Target, a BTB domain-containing protein from Brassica (possibly one domain of it): MTTQTNVEVFTHGLVKVLKEQWRVDVWLMPSHNNDGDELIAAHKIILAARSKVFATMFESDKIKNWTVHETITLSDLKREELEVFVEFCYAGECMPSEKLKKHAMSLYRASDKYEIPYLRDLCRNHIMSSINASNAVEILELSRLPLDKTLSEFANNYIEFHSSIIFPLDRFRT

Starting binder, a nanobody, numbered straight along the chain shown: QVQLQESGGGLVQPGGSLRLSCAASGTTVSSHAMGWYRQAPGKERELVASIDRPGDIDYAESVEGRFTISRDNVKNTLYLQMNSLKPEDTAMYYCRDFVKNSWGQGTQVTVSS

A model of the two together, with the target as the first chain:
């Protein structure tokens, strides 16, 4: 995105606030975080606006023990995956597609867990563009978590058309 | 690795002042969100003051107008100036680096009435 539109200008401001860590109020710990590794800063209101799971989580903290700058561990995302996940919450469609493509399967899982259907749909497009004989069965299994008919039908069709390559000793049809 | 060392606590009379210091190594105070917490006996640790990366400051209502957080980039040190101290300010005070999720060992502040 190198030209300005109203969406791009608004999104640039949100991403700038994230990168500057202006008035951040939550700190995210990725899986396998070592002592001395930096936490990833965010704004609760932005995460909650994108995810019903975070919205519910932060409402519970208000009732029980609400504090500014609490730390939340996201054990299901590695650092790089979490950085892209957080950037998506701010940038949405304006985020560069190469970042999503690199982590598409992990972010697809996260989008189901954190209930962000738009992220799931974007990740699906990248997953479909990257299907091959070595990952087709994994992609099919992935599609069953959110019962994603589009992805499951795509993966099933790929497996059927390429079954001799995927299962050279045994034929498999699912 | 990351070390935060608080100093400047002590015994003071009500209405007095203290300046707490948090000397940091293995991290950069000037570029990290930092905070001061306190914990009185039998109570939960509470945020007293914080400063974010750009320098925007927040205070707990109980200390606003009396406490001032600041940092010194050259000395890599976080400060808490505490004025008009009250007995309810008695607590162990801790420095925290939010980015590194690191805590200091604490310094005791006692305001005797």
């Amino acid at each position: 995105m190198t030209t300005q539109t109203n969406v791009e200008v608004f999104t640039h401001g949100l991403v700038k606030v994230l990168k500057e860590q202006w008035r951040v109020d939550v700190w995210l710990m990725p899986s396998h975080n070592n002592d001395g590794d930096e936490l990833i800063a965010a704004h609760k209101i932005i995460l909650a606006a994108r995810s019903k799971v975070f919205a519910t989580m932060f409402e519970s903290d208000k009732i029980k023990n609400w504090t500014v700058h609490e730390t939340i561990t996201l054990s299901d995302l590695k650092r790089e995956e979490l950085e892209v996940f957080v950037e998506f919450c701010y940038a949405g469609e304006c985020m560069p597609s190469e970042k999503l493509k690199k982590h598409a399967m992990s972010l697809y899982r996260a989008s189901d867990k954190y209930e962000i259907p738009y992220l799931r749909d974007l990740c699906r497009n990248h997953i479909m563009s990257s299907i091959n004989a070595s990952n087709a069965v994994e992609i099919l299994e992935l599609s069953r978590l959110p019962l994603d008919k589009t992805l499951s039908e795509f993966a099933n069709n790929y497996i059927e058309f390429h079954s001799s390559i995927i299962f050279p000793l045994d034929r498999f049809r699912t | 690795q990351v070390q935060l060392q608080e100093s400047g606590g002590g015994l003071v009379q009500p209405g007095g002042s203290l300046r707490l210091s948090c000397a940091a190594s293995g991290t950069t105070v000037s570029s990290h969100a930092m905070g001061w917490y306190r914990q009185a006996p039998g109570k939960e640790r509470e945020l007293v003051a914080s400063i974010d990366r750009p320098g925007d400051i927040d205070y707990a209502e109980s200390v606003e107008g009396r406490f001032t957080i600041s940092r010194d980039n050259v000395k890599n040190t976080l400060y808490l100036q505490m004025n008009s101290l009250k007995p309810e300010d008695t607590a162990m005070y801790y420095c925290r680096d939010f980015v590194k999720n690191s805590w200091g060992q604490g310094t005791q502040v006692t305001v005797s009435s």

Every structure and every outcome here is computed: we are hearing about predicted changes in binding, and nobody has measured one.

## Round 1: D to V at position 58

If the binder is given D to V at position 58, it will likely bind the target worse. The predicted loss is plain rather than large, and the starting design stays the current lead.

Position 58 is in the binder's second binding loop, CDR2. There, D58 forms a salt bridge with the target's R23, a negative side chain meeting a positive one. V58 still rests against R23, but valine has no charge to offer. The binder's D56 picks up a salt bridge with the same arginine, and in the prediction that doesn't make up the difference. My inference is that R23 is best served by an acid at 58.

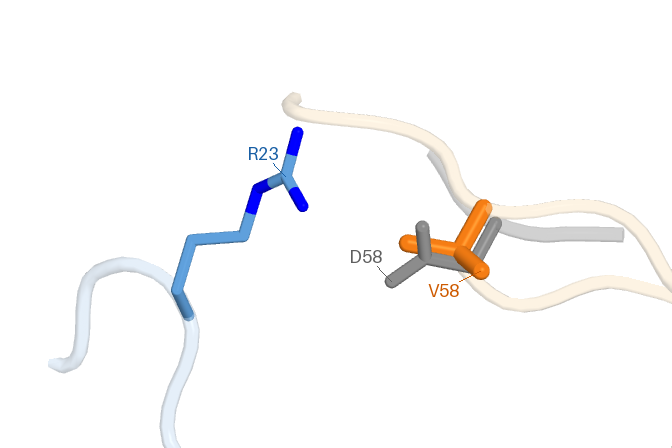
D to V at position 58, with the old side chain in gray, the new one in orange and the target's R23 in blue. Dashes in these pictures mark polar contacts in a single prediction; a bond that most other predictions lack is treated as absent in the text.

## Round 2: P to A at position 54

Should the binder carry P to A at position 54, its affinity for the target is predicted to fall, and by a large margin. The swap is dropped.

P54 is also in CDR2, and it sits against two target residues, Q21 and W22. Cut it down to alanine and neither contact holds. The damage spreads next door too, because the binder's R53 no longer packs against Q21. The likely reason is size: alanine is too small to fill the space that proline fills beside that tryptophan.

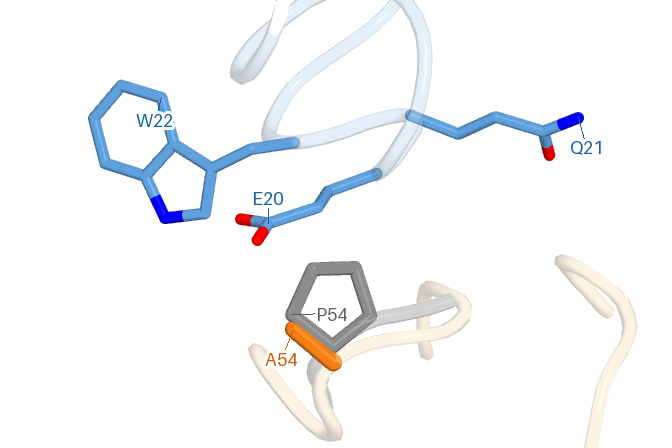
P to A at position 54, beside the target's E20, Q21 and W22.

## Round 3: P to L at position 54

The thing to know about P to L at position 54 is that it is predicted to weaken the interaction with the target, again by a lot. The current lead keeps its proline.

So here is the same position with a bigger side chain. L54 does stay against the target's W22, but the contact with Q21 goes. Leucine is every bit as greasy as proline, so greasiness alone doesn't seem to be what this spot rewards. Perhaps the compact shape of proline matters, though that is an inference from two failed replacements.

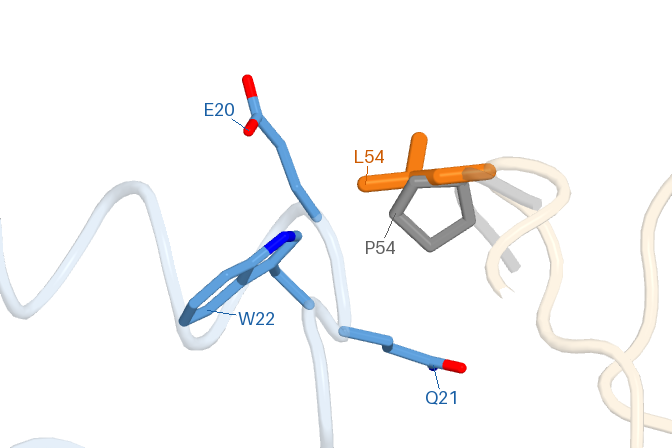
P to L at position 54, with the target's E20, Q21 and W22 drawn.

## Round 4: V to P at position 99

Variant V to P at position 99, scored against the target: a predicted gain in affinity, and a clear one. P99 is carried forward into the new current lead.

Now we are in CDR3, the third binding loop. V99 packs against the target's W27 and E38, and its backbone hydrogen-bonds with the backbone of L39. P99 keeps all of that. What is new is elsewhere: H32, in the binder's first loop, now hydrogen-bonds to the target's E38. That extra polar contact may account for some of the gain, but the contacts at position 99 itself don't explain it.

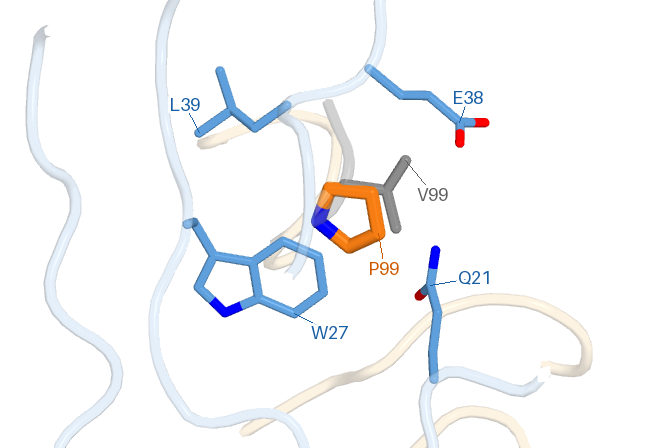
V to P at position 99, with the target's Q21, W27, E38 and L39.

## Round 5: K to N at position 100

The K to N at position 100 variant binds the target much worse, probably. The current lead stays as it is.

K100 is the neighbor of our new proline. Its side chain hydrogen-bonds to the backbone of the target's G36 and also lies against E38. With N100, the hydrogen bond is gone and only faint contact remains with G36, D37 and E38. Asparagine is shorter than lysine and carries no positive charge, which is probably a poor trade next to two acids, D37 and E38.

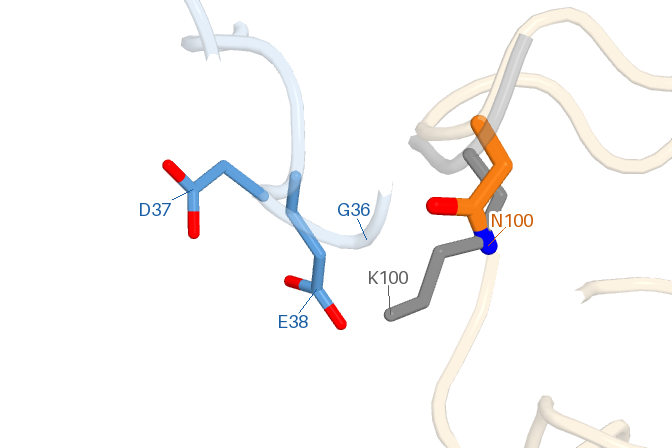
K to N at position 100, near the target's G36, D37 and E38.

## Round 6: S to N at position 50, with F to P at position 98

The model suggests that S to N at position 50, together with F to P at position 98, leaves affinity for the target far lower than before. Neither swap is kept.

S50, in CDR2, has only a light touch on the target's H69. F98, in CDR3, does more, packing against both W27 and H69. For the variant, the model can't place either new side chain with confidence, so there are no new contacts to read. Losing an aromatic ring that sits between a tryptophan and a histidine is a plausible cause, but the two swaps arrive together and we can't split the blame.

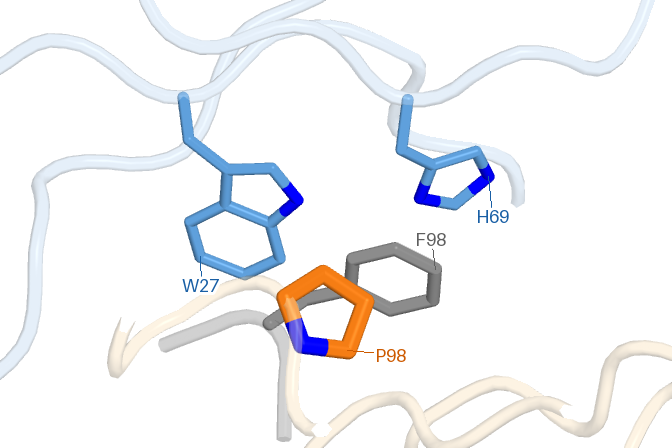
F to P at position 98, with the target's W27 and H69.

## Round 7: K to Y at position 100

If the binder is given K to Y at position 100, it will likely bind the target much worse. Back to lysine, then.

This one is instructive, because Y100 is hardly idle. It packs against the target's G36, D37 and E38, which is more packing than K100 manages. But the hydrogen bond to G36's backbone is lost, and the binder's N101 lets go of the target's L39. Tyrosine brings bulk without a positive charge, and near these acids bulk doesn't appear to be a substitute.

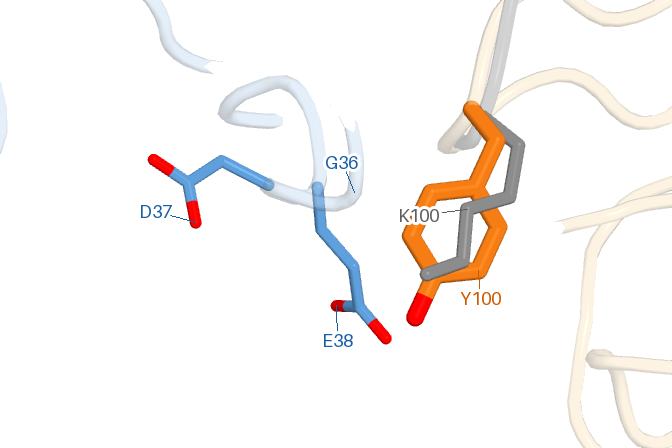
K to Y at position 100, against the target's G36, D37 and E38.

## Round 8: S to D at position 50, with D to N at position 56

Should the binder carry S to D at position 50 and D to N at position 56, its affinity for the target is predicted to rise, again clearly. Both swaps are carried forward, alongside P99.

Both positions are in CDR2. D50 touches the target's H69 as lightly as S50 did. At 56, the aspartate hydrogen-bonds to W22 and packs against R23, while N56 keeps only the packing on R23. On paper, then, we lose a contact and still improve, and the contacts don't explain it. A negative charge near H69 may help, but nothing here separates the two swaps.

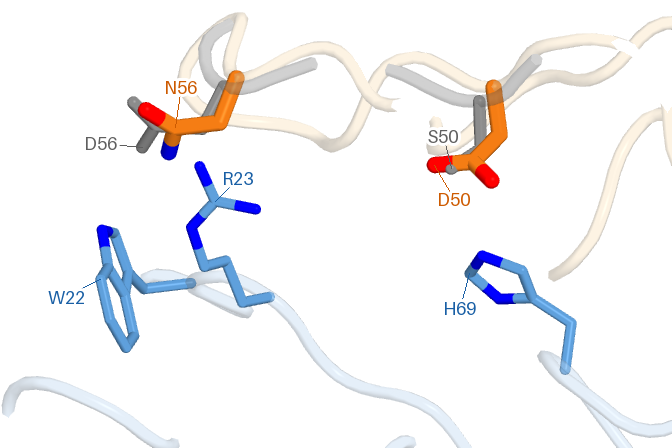
S to D at position 50 and D to N at position 56, with the target's W22, R23 and H69.

## Round 9: D to M at position 52, with F to Y at position 98

The thing to know about D to M at position 52 with F to Y at position 98 is that the pair is predicted to weaken the interaction with the target severely. The current lead holds.

D52, in CDR2, uses its side chain to hydrogen-bond to the backbone of the target's R23. M52 can't do that, and packs on H69 instead. Y98 keeps the old contacts with W27 and H69, and the binder's D50 even gains a hydrogen bond to H69. The lost polar contact at 52 is the likelier culprit, though the pairing leaves that unproven.

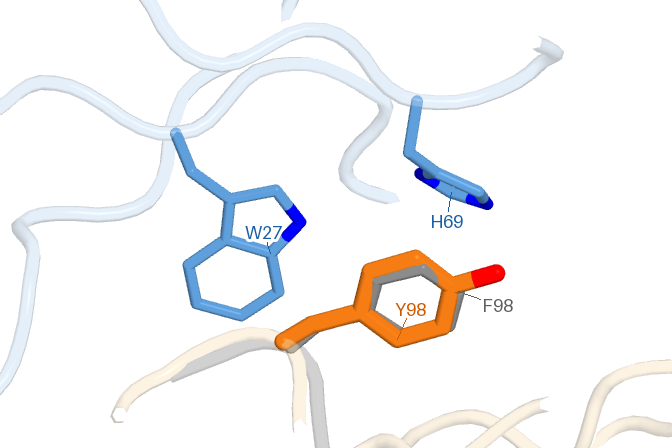
F to Y at position 98, beside the target's W27 and H69.

## Round 10: P to N at position 54, with I to N at position 57

Variant P to N at position 54 plus I to N at position 57, scored against the target: a large predicted loss in affinity. Both are dropped.

In the current lead, P54 packs against the target's W22. N54 gives that up for a hydrogen bond to the backbone of E20. I57 brushes R23, and N57 has no lasting contact at all. Around them, D52 loses its hydrogen bond to R23's backbone and N56 comes off R23, while H32 gains packing on E38. Swapping a nonpolar side chain for a polar one beside a tryptophan probably costs something, but the share of each swap is unknown.

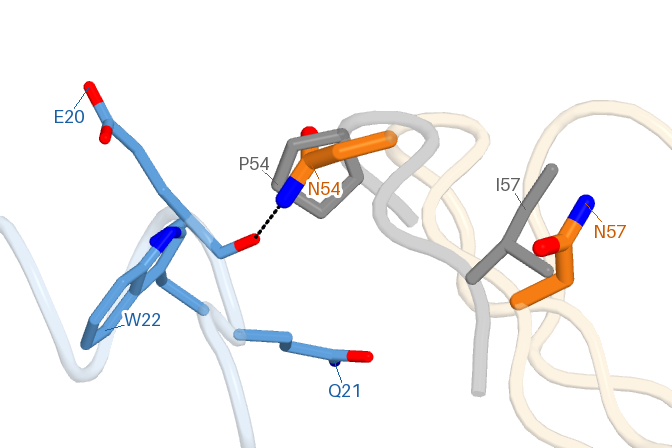
P to N at position 54 and I to N at position 57, near the target's E20, Q21 and W22.

## Round 11: N to L at position 56, with K to T at position 100

The variant with N to L at position 56 and K to T at position 100 binds the target worse, probably. It is a plain loss, not a large one, and the current lead stands.

L56 actually widens its contact, packing on the target's W22 as well as R23. T100 still packs on G36 and E38 but loses the hydrogen bond to G36's backbone, and N101 comes away from L39. Elsewhere, H32 packs on E38 and D50 hydrogen-bonds to H69. Threonine is shorter than lysine and uncharged, which may be the main cost, although leucine can't be cleared.

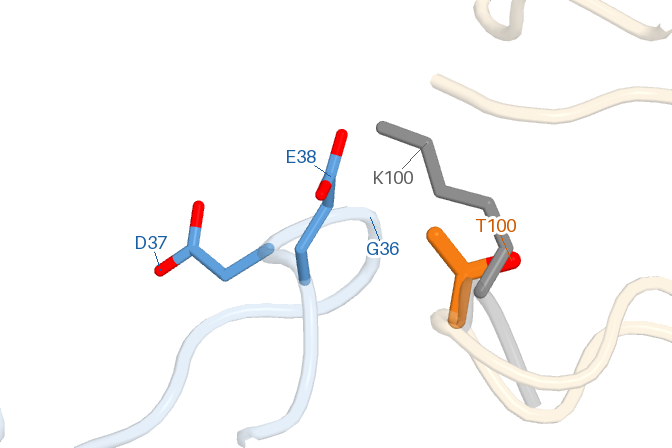
K to T at position 100, with the target's G36, D37 and E38.

## Round 12: P to V at position 54

The model suggests that P to V at position 54 leaves affinity for the target far lower than before. Proline stays.

Valine is close to proline in size and just as nonpolar, so you might expect a mild result. Instead, V54 loses the packing on the target's W22 and only grazes E20. Similar size and greasiness, it seems, are not enough to hold that tryptophan.

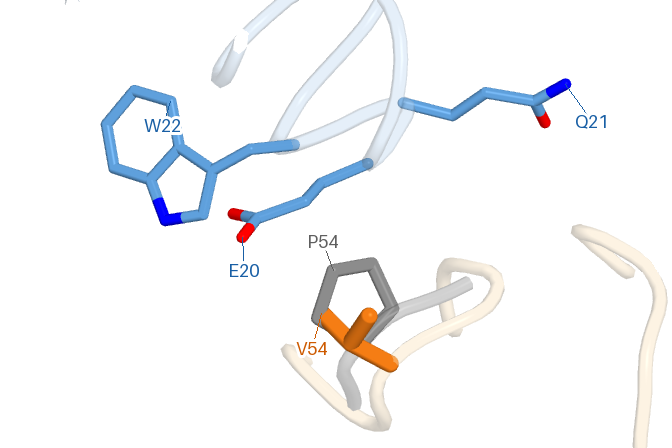
P to V at position 54, with the target's E20, Q21 and W22.

## Round 13: R to N at position 53, with N to W at position 56

If the binder is given R to N at position 53 and N to W at position 56, it will likely bind the target much worse. Neither goes forward.

R53 packs against the target's Q21; N53 has just a weak touch on E20 and Q21. W56 still packs on R23, as N56 did. Further off, D52 loses its hydrogen bond to R23's backbone and P99 loses its packing on E38. Asparagine's shorter reach is a reasonable suspect, but the large tryptophan came along with it.

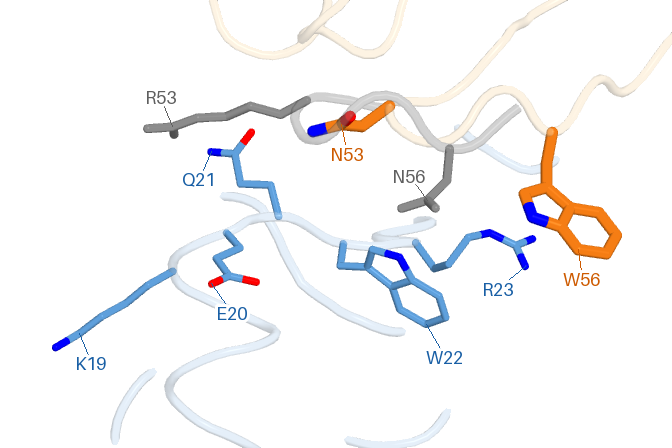
R to N at position 53 and N to W at position 56, with the target's K19, E20, Q21, W22 and R23.

## Round 14: R to H at position 53

Should the binder carry R to H at position 53, its affinity for the target is predicted to fall a long way. The arginine stays in the current lead.

This time position 53 changes alone. H53 makes only slight contact with the target's E20 and Q21, so the firm packing on Q21 is gone. D50 gains a hydrogen bond to H69, and the prediction is still poor. Histidine is shorter than arginine, and that lost reach probably matters here.

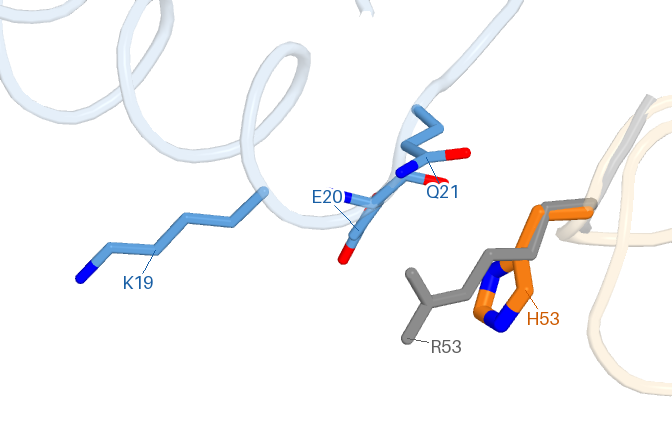
R to H at position 53, near the target's K19, E20 and Q21.

## Round 15: P to Y at position 54, with F to V at position 98

The thing to know about P to Y at position 54 with F to V at position 98 is that the pair is predicted to weaken the interaction with the target greatly. The current lead is unchanged.

Y54 keeps packing on the target's W22. V98 holds W27 but loses H69. The whole binder also shifts in its predicted pose. It gains D50 to H69, D58 against V68, and a salt bridge from K100 to E38. It loses H32 to E38, A33 against W27, and D52 to R23's backbone. Valine lacks phenylalanine's aromatic ring, which may hurt, but with a moved pose and two swaps no single cause can be named.

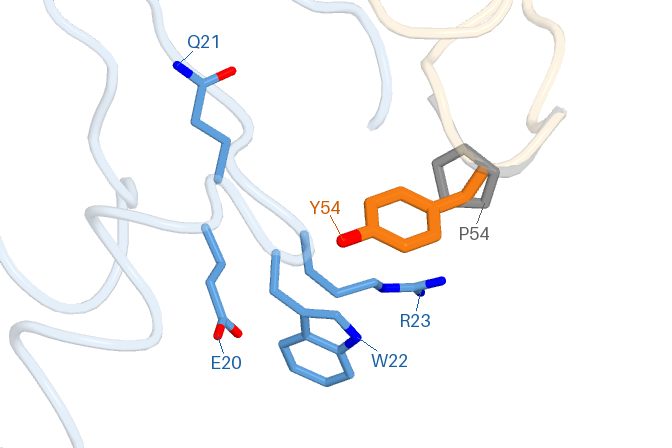
P to Y at position 54, with the old binder laid onto the new pose and the target's E20, Q21, W22 and R23 drawn.

## Round 16: D to H at position 52

Variant D to H at position 52, scored against the target: a large predicted loss in affinity. The aspartate stays.

Here position 52 is tested by itself. H52 loses the hydrogen bond to the backbone of the target's R23 and makes only passing contact with V24 and H69. N56 also stops packing on R23. Histidine lacks aspartate's full negative charge, which probably suits the surroundings of an arginine.

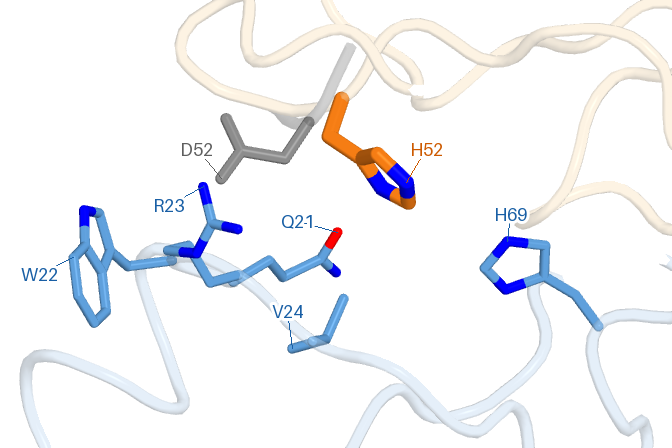
D to H at position 52, with the target's Q21, W22, R23, V24 and H69.

## Round 17: R to Y at position 96, with P to W at position 99

The variant with R to Y at position 96 and P to W at position 99 binds the target far worse, probably. Neither swap is kept.

R96 hydrogen-bonds to the target's T71, and P99 has its packing on W27 and E38 plus the backbone hydrogen bond with L39. Neither replacement can be positioned reliably by the model, so the contacts can't tell us what fails. Tryptophan is far bulkier than proline and may simply not fit, but the change at 96 could be just as much to blame.

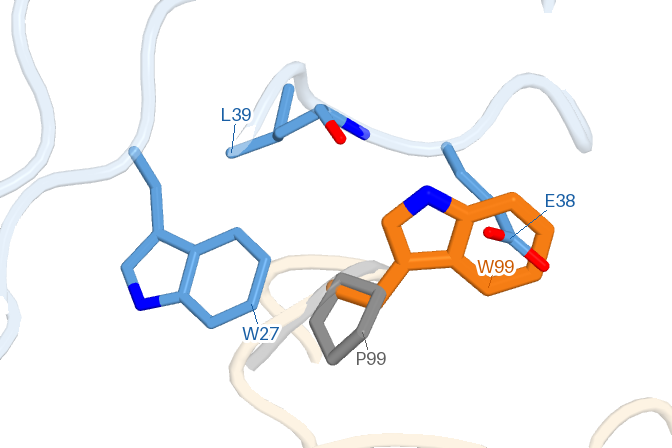
P to W at position 99, laid onto the earlier design's pose, with the target's W27, E38 and L39.

## What this target wants

The best design overall is the lead from round 8, with D50, N56 and P99, and it is predicted to bind far better than the start: QVQLQESGGGLVQPGGSLRLSCAASGTTVSSHAMGWYRQAPGKERELVADIDRPGNIDYAESVEGRFTISRDNVKNTLYLQMNSLKPEDTAMYYCRDFPKNSWGQGTQVTVSS

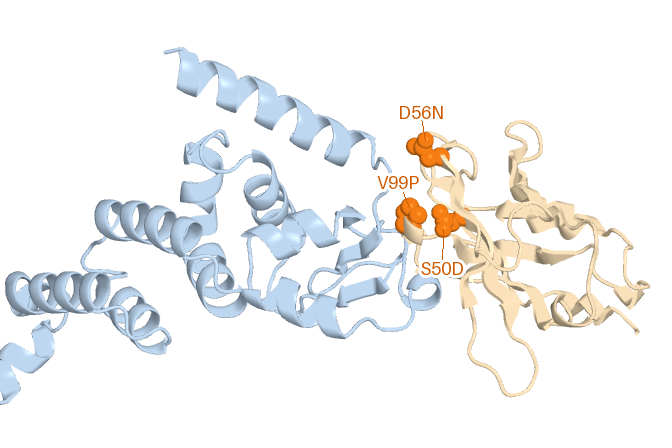
The whole final complex, target in pale blue and binder in pale orange, with the side chains that differ from the start as orange spheres.

In CDR2, the predictions favor proline at 54, against the target's W22. Alanine, leucine and valine each do far worse alone, and asparagine and tyrosine do so in pairs. They favor a long arginine at 53, over Q21, and an acid at 52, bonded to R23's backbone. An acid at 58 also looks useful for its salt bridge with R23, though only valine was tried there.

In CDR3, lysine at 100 looks best, long and positive beside the target's G36 and E38. Asparagine and tyrosine fail badly there, even though tyrosine packs well. Proline at 99 beats valine. An aromatic at 98 suits W27 and H69, but every swap there came with another, so hold that loosely. The same goes for arginine at 96, and for the helpful pair D50 and N56, which were never separated.

What to avoid, then, is trading a charge or a specific hydrogen bond for mere bulk. And don't just count contacts: several losing variants gained new ones.